User: The target is the bacterial toxin CcdB, a poison of DNA gyrase. Where does this minibinder sit on it?

Target: MAQFDVHRNADPGSRKRYPLLLDVQADILESLGTRVVVPLAEVGERSPTISRLMPVFEVDGRRVAMHTAELAGVARKALGPRVESLAPRRHEIVAALDVIISGA

Starting binder: SDDDDAEIARLTDEVETASAPFLEIIKKRPNSGPLMAIYDLHARKVKNAKTKKQKMRALRKFIGFLRLITESLELSERAAQ

The predicted pose of the binder on its target:
Amino acid sequence: MAQFDVHRNADPGSRKRYPLLLDVQADILESLGTRVVVPLAEVGERSPTISRLMPVFEVDGRRVAMHTAELAGVARKALGPRVESLAPRRHEIVAALDVIISGA
Amino acid sequence: SDDDDAEIARLTDEVETASAPFLEIIKKRPNSGPLMAIYDLHARKVKNAKTKKQKMRALRKFIGFLRLITESLELSERAAQ
């Protein structure tokens, strides 16, 4: 379980809407039974062109948007199988988080 | 300046006004710990500002955060219906 890993969402209440969860928790922070995640949801048409807050990735053959305003602390059991890592795109993920963390 | 003091008072009132709907929507949602931590971070930046200009900047960023999250989550809730 590492920062920028993408997991399937194991929570039945939310996984239809948010099939994937992006782990954004720093690896040196020992979890208190939770991980800090951002949900990824499939884009319906073209991705939004304006959203530094909502970057778009291709994961598991799907175009998904990072729903940064849905930043959440979820129990580890809500993290299903790891699908892939978005670490090569870390600068986009960090920039989106920075929109809300620093108000940039 | 005296204009800075008036602006700080105005921005502080705006933070309070924007905070109410943010806190209401956050309280209704599970797993909101990280968003509350960011709220607390913005509040600490305002408290710890060393100059009036830093304080005004921190207040404006706090207002921006509060409104962005509240609006985004309200739209998300309507889309889920």
């Amino acid at each position: 379980m590492a920062q920028f890993d993408v997991h399937r969402n194991a929570d039945p209440g939310s996984r239809k809407r948010y099939p994937l969860l992006l782990d954004v928790q720093a690896d040196i922070l020992e979890s208190l039974g939770t991980r800090v995640v951002v949900p990824l949801a499939e884009v319906g048409e073209r991705s939004p062109t304006i959203s530094r807050l909502m970057p778009v990735f291709e994961v598991d053959g799907r175009r998904v948007a990072m729903h940064t305003a849905e930043l959440a602390g979820v129990a580890r059991k809500a993290l299903g199988p790891r699908v892939e890592s978005l670490a090569p795109r870390r600068h986009e993920i960090v920039a989106a988080l920075d929109v809300i963390i620093s108000g940039a | 300046s005296d204009d800075d003091d008036a602006e700080i008072a105005r921005l502080t009132d705006e933070v309070e006004t924007a905070s109410a709907p943010f806190l209401e929507i956050i309280k209704k949602r599970p797993n909101s710990g990280p968003l509350m931590a960011i709220y607390d971070l913005h509040a600490r930046k305002v408290k710890n500002a060393k100059t009036k200009k830093q304080k005004m900047r921190a207040l404006r960023k706090f207002i921006g955060f509060l409104r962005l999250i509240t609006e985004s989550l309200e739209l998300s809730e309507r889309a889920a219906q």

Expert: Its second and third helices and a loop cover a largely hydrophobic patch, including target L53, A69, L71 and I100. Target R17, E70 and the backbone of the C-terminal tail, I100 to A104, offer polar partners. All structures and binding changes here are computed, not measured, and reflect how a predictive model rates each mutant's interface.

User: What does binder P34->I do?

Expert: It is predicted to destabilize the complex. The second helix's proline nestles against target V36, L71, A72 and G73. Isoleucine loses G73, and binder N31 loses its backbone hydrogen bond there. Despite gains elsewhere, the branched side chain seems to disturb a close fit.

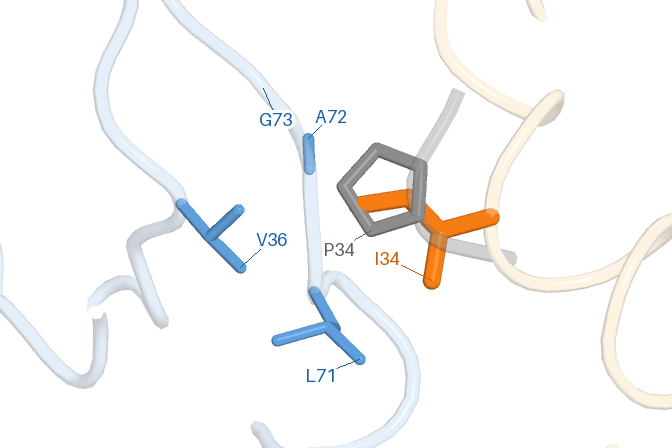
Binder P34->I beside target V36, L71, A72 and G73, with the old side chain gray, the new one orange and target residues blue. Here and below, any dashes link polar atoms that lie close in one sampled model; the discussion ignores those that don't recur across predictions.

User: And P34->G, L35->V and S72->A together?

Expert: Strong destabilization is predicted, with no reliable binding mode. Shrinking binder P34 and L35 may strip the cover from target L71, though no mutation is isolated.

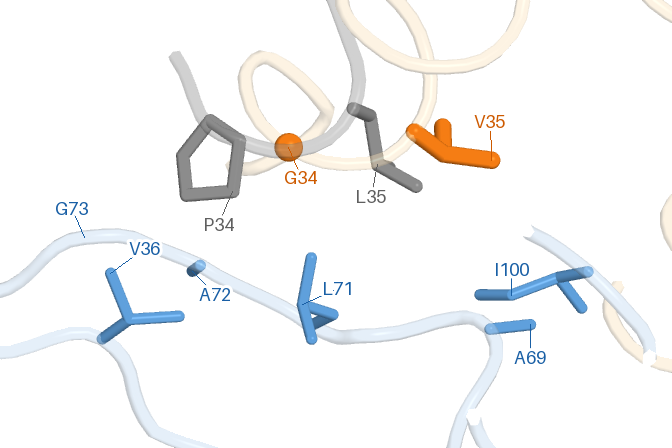
Binder P34->G and L35->V near target V36, L71, A72 and G73.

User: What about H42->R?

Expert: Predicted stability is essentially unchanged. The histidine, in the second helix, hydrogen-bonds to target I100's backbone, and arginine bonds to I101's instead. Binder I38 and K61 lose some packing, but either donor seems workable.

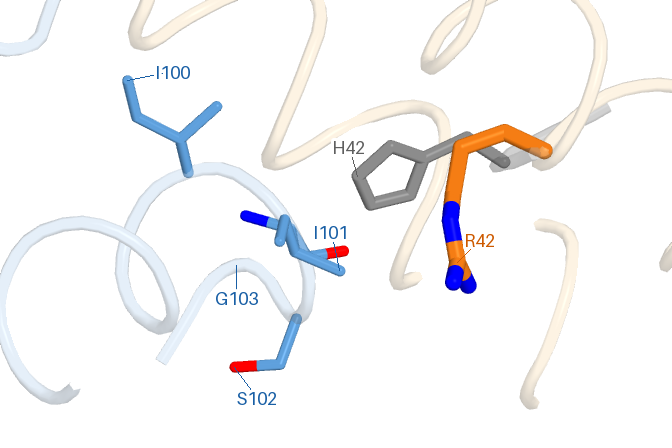
Binder H42->R beside target I100 to G103.

User: Next door, L41->E?

Expert: This is predicted to destabilize the complex. Leucine only grazes target I101, and glutamate makes no lasting contact. Binder H42 loses its hydrogen bond and K61 its contact with target G103, so the charge may unsettle the tail.

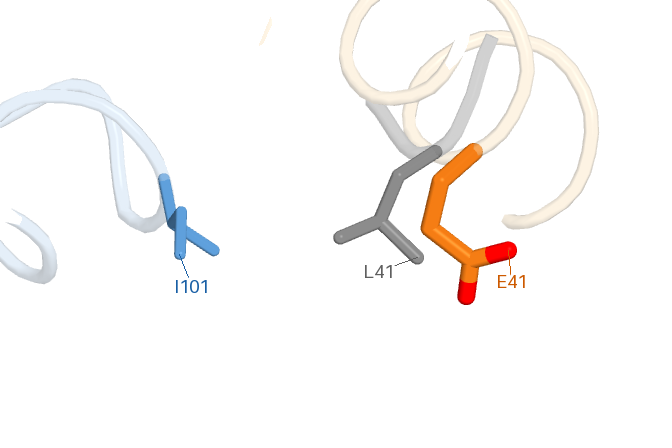
Binder L41->E near target I101.

User: How about R29->Y, K61->R and F65->L?

Expert: The complex is predicted to be far less stable, and its arrangement is uncertain. Tyrosine cannot keep binder R29's salt bridge to target E70, and leucine offers target I100 less surface than F65. Either could matter, and the change at binder K61, beside target G103, can't be judged separately.

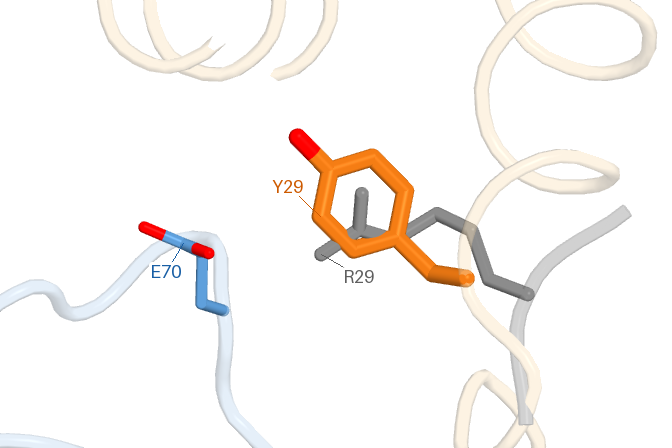
Binder R29->Y near target E70.

User: What happens with G64->N and S72->A?

Expert: They are predicted to stabilize the complex, and this becomes the working design. In the third helix, asparagine adds a hydrogen bond to target G103's backbone where glycine had no stable contact. Alanine, like the serine, brushes target L53 and A69, and now I50 too. Binder H42 and K61 also reach target S102. A better-held tail is a plausible reason, though the mutations share the credit.

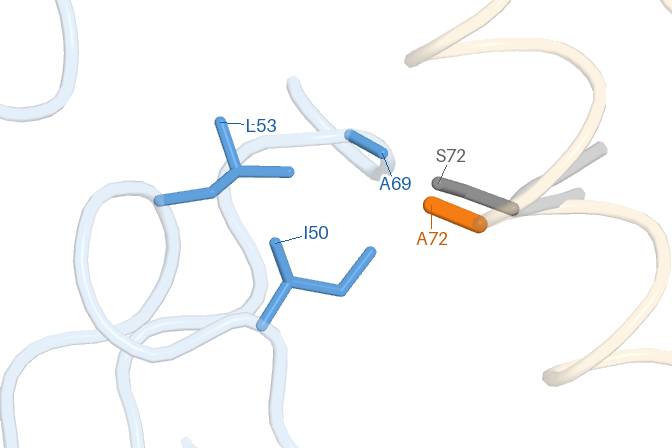
Binder S72->A near target I50, L53 and A69.

User: From there, N64->Y, A72->H and L73->I?

Expert: The prediction is a less stable complex. Tyrosine lies against target G103 and A104 but gives up the hydrogen bond. Histidine leans on target A69, while isoleucine loosens leucine's hold on that residue. The added bulk apparently doesn't repay these losses.

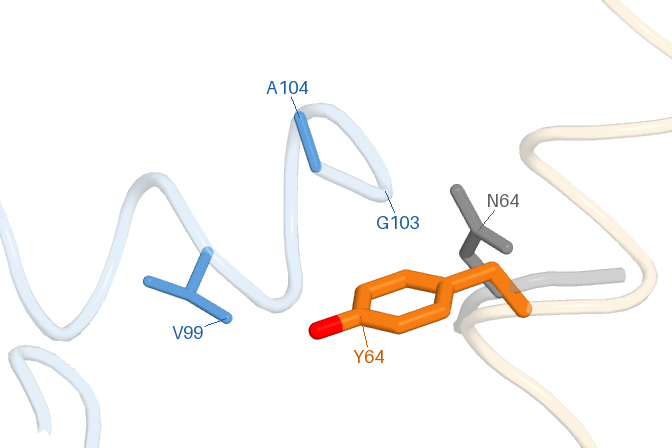
Binder N64->Y near target V99, G103 and A104.

User: What of I38->R, H42->L and N64->T?

Expert: They are predicted to destabilize the complex severely, leaving no dependable pose. Arginine puts charge where binder I38 meets hydrophobic target I100 and I101, leucine cannot make H42's hydrogen bonds, and threonine may fall short of target G103. Any of these could contribute.

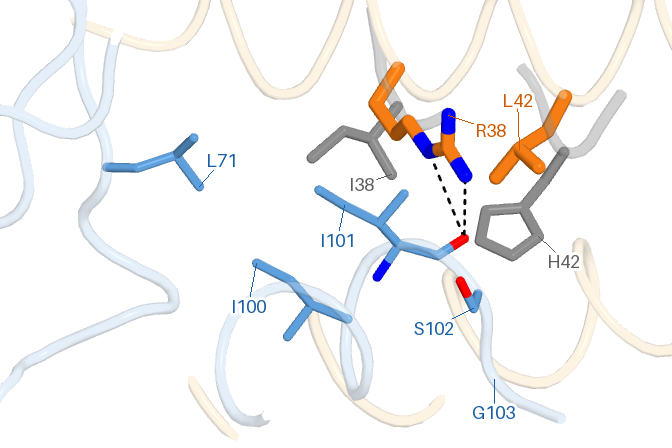
Binder I38->R and H42->L near target L71 and I100 to G103.

User: And R29->N, H42->W and A80->E?

Expert: A large loss of stability is predicted. Glutamate gains a salt bridge to target R17, but asparagine drops the one to E70. Tryptophan keeps the bond to target I100's backbone and loses that to I101's, while binder N64 lets go of target G103. The large ring may crowd the tail.

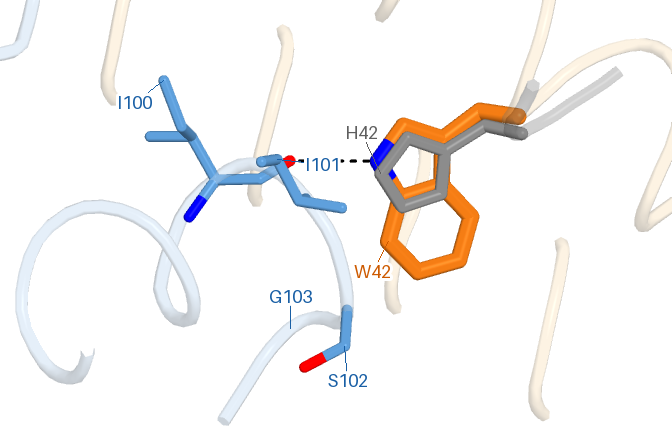
Binder H42->W beside target I100 to G103.

User: What do H42->V, S76->L and A80->Y give?

Expert: They are predicted to destabilize the complex greatly, and the binder can't be placed with confidence. Valine and leucine lack the polar groups that link binder H42 to the target's tail and S76 to target R17, Y18 and E70. That may be the cost, while tyrosine's effect near target R17 is unknown.

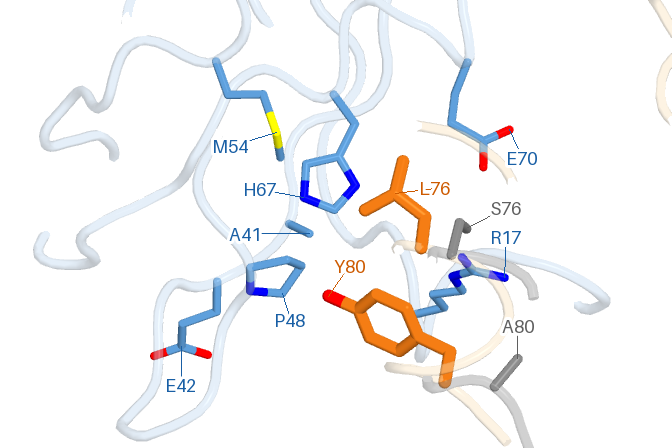
Binder S76->L and A80->Y near target R17, H67 and E70.

User: How do L35->F, K61->T and Q81->Y fare?

Expert: Predicted stability falls sharply, with no trustworthy pose. Binder L35 lightly touches target A69, L71 and I100, K61 rests on target S102 and G103, and Q81 has no regular partner. Crowding at 35 or lost reach at 61 could be responsible.

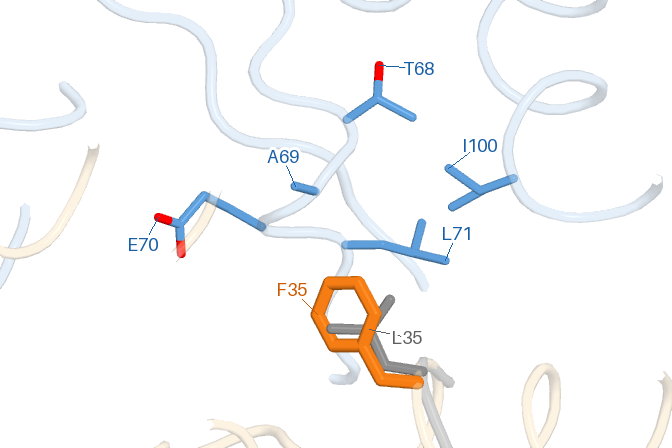
Binder L35->F, laid onto the working design's pose, near target A69, L71 and I100.

User: Back in the loop, N31->Y?

Expert: It is predicted to destabilize the complex. The backbone hydrogen bond to target G73 survives, while packing shifts from G73 to target A72 and V74. These contacts don't clearly explain the loss.

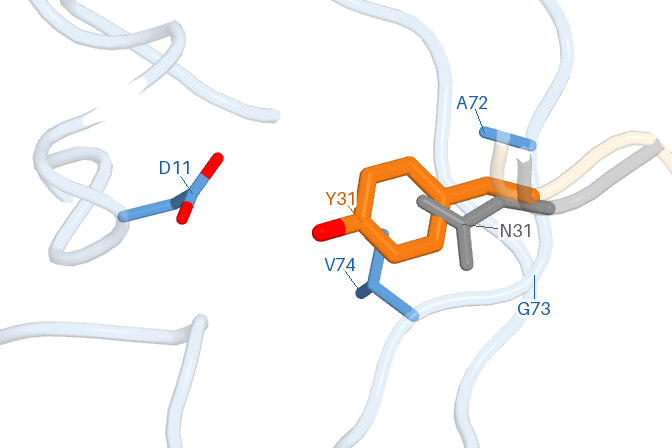
Binder N31->Y near target A72, G73 and V74.

User: What about K45->M with I69->V?

Expert: The pair is predicted to make the complex less stable. Methionine gives up lysine's charge and faint contact with target I101 and S102. Valine keeps target I100 but no longer reaches A69. The contacts don't say which matters more.

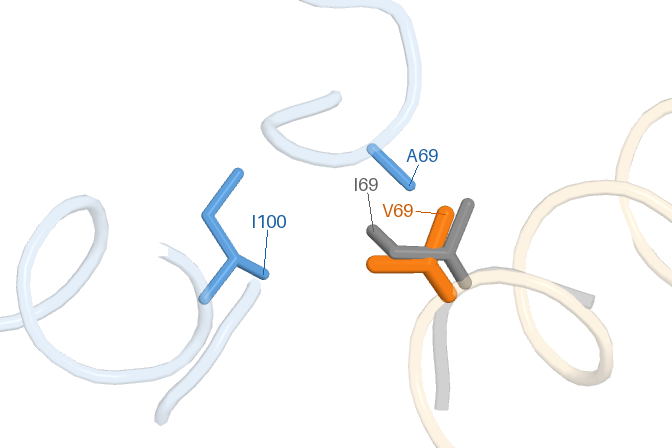
Binder I69->V near target A69 and I100.

User: And L35->F alone?

Expert: By itself it is predicted to destabilize the complex heavily, again without a credible pose. Leucine's light contacts with target A69, L71 and I100 thus seem to mark a space too tight for a ring. This could suffice to explain the earlier mutant containing it.

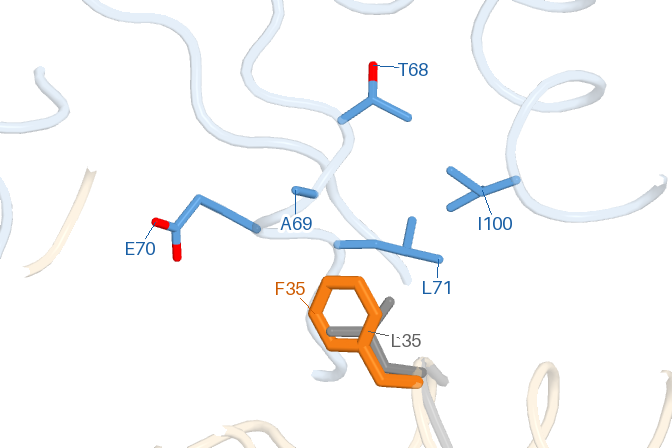
Binder L35->F, overlaid on the working design's pose, beside target A69, L71 and I100.

User: How about R29->S, A43->S and N64->R?

Expert: Marked destabilization is predicted. Serine at binder 29 loses the salt bridge to target E70, and position 43 stays off the interface. Arginine moves the hydrogen bond from target G103 to A104, and packing on target S102 and L53 fades. Every mutant lacking a positive charge at 29 has dropped steeply, though always with other mutations.

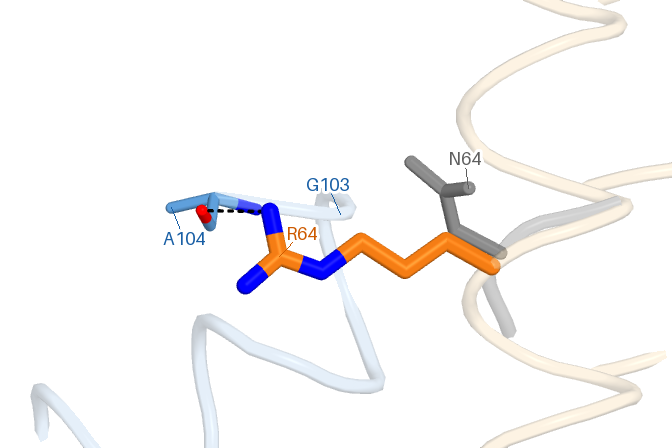
Binder N64->R near target G103 and A104.

User: What does K61->R do on its own?

Expert: It is predicted to stabilize the complex and joins the working design. Both side chains rest on target S102 and G103, so the contacts don't explain the gain. Arginine's broad, flat tip may fit the tail better.

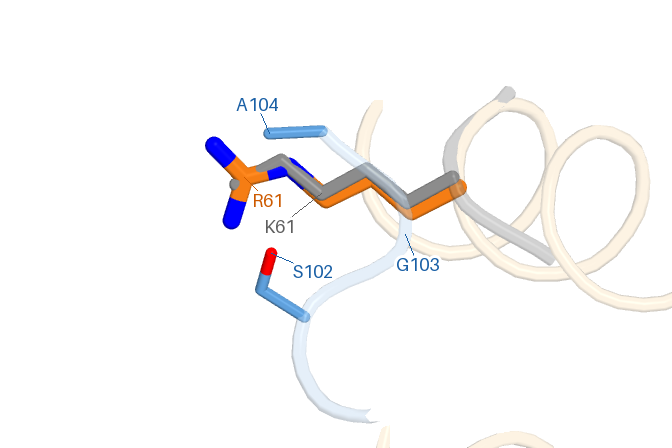
Binder K61->R beside target S102, G103 and A104.

User: And R29->K, D40->G and K45->R?

Expert: The complex is predicted to gain stability, so all three enter the working design. Lysine preserves the salt bridge to target E70, and binder position 40 stays out of contact. Arginine turns a glancing touch into a hydrogen bond to target I101's backbone, and binder L68 gains target I50. The new bond is a plausible cause, but isn't isolated.

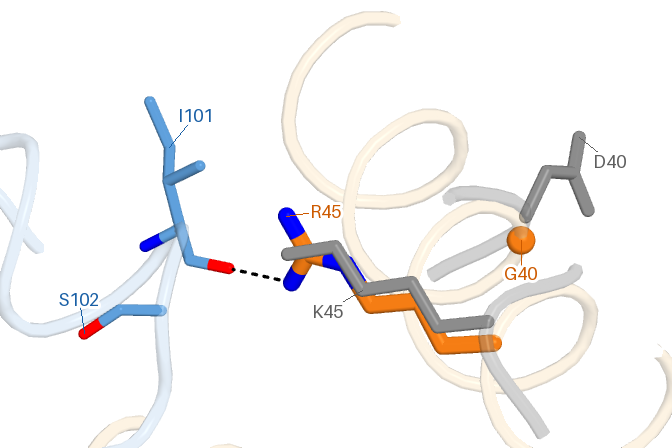
Binder K45->R and D40->G, with target I101 and S102.

User: What about T17->V, K53->E and I69->V?

Expert: Predicted stability holds about level, and the working design stays. Binder positions 17 and 53 lie off the interface. Valine at 69 again keeps target I100 and loses A69, hinting that K45->M caused the earlier drop, although the backgrounds differ.

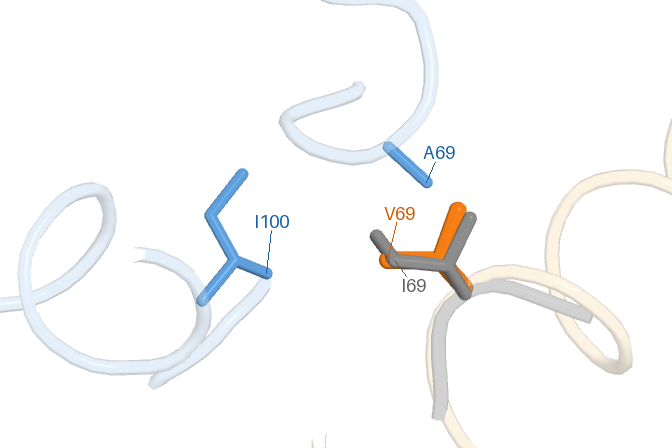
Binder I69->V beside target A69 and I100.

User: Which design is best overall?

Expert: The one carrying R29->K, D40->G, K45->R, K61->R, G64->N and S72->A. Its complex is predicted to be far more stable than the starting one, with a confidently modelled interface.

Final binder: SDDDDAEIARLTDEVETASAPFLEIIKKKPNSGPLMAIYGLHARRVKNAKTKKQKMRALRRFINFLRLITEALELSERAAQ

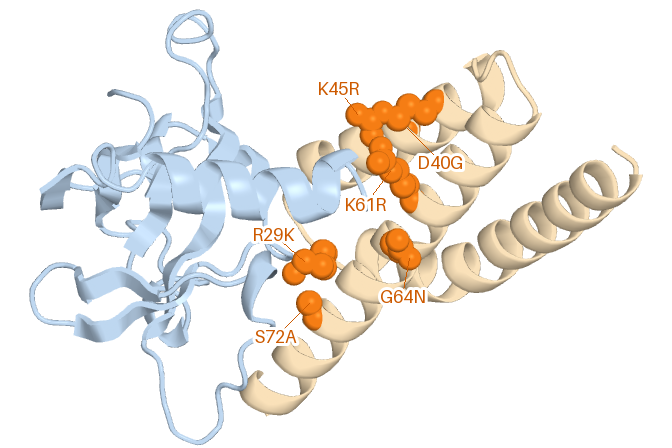
The final complex, with the target pale blue, the binder pale orange and side chains that differ from the start as orange spheres.

User: So what does this target want from a binder?

Expert: The predictions favor a snug hydrophobic center: binder P34 and L35 at target L71, I38 and F65 at target I100, L68 at target I50 and L53, and I69 and L73 at target A69. Along the target's tail, they favor hydrogen-bond donors at binder 42, 45 and 64 (histidine, arginine and asparagine in the best design), plus arginine at 61. They also favor keeping a positive residue at binder 29 for target E70, and S76 for target R17, Y18 and E70, though that evidence comes from combined mutations. They disfavor aromatic rings at binder 31 and 35, isoleucine at 34, glutamate at 41, and trading the tail's hydrogen bonds for bulk.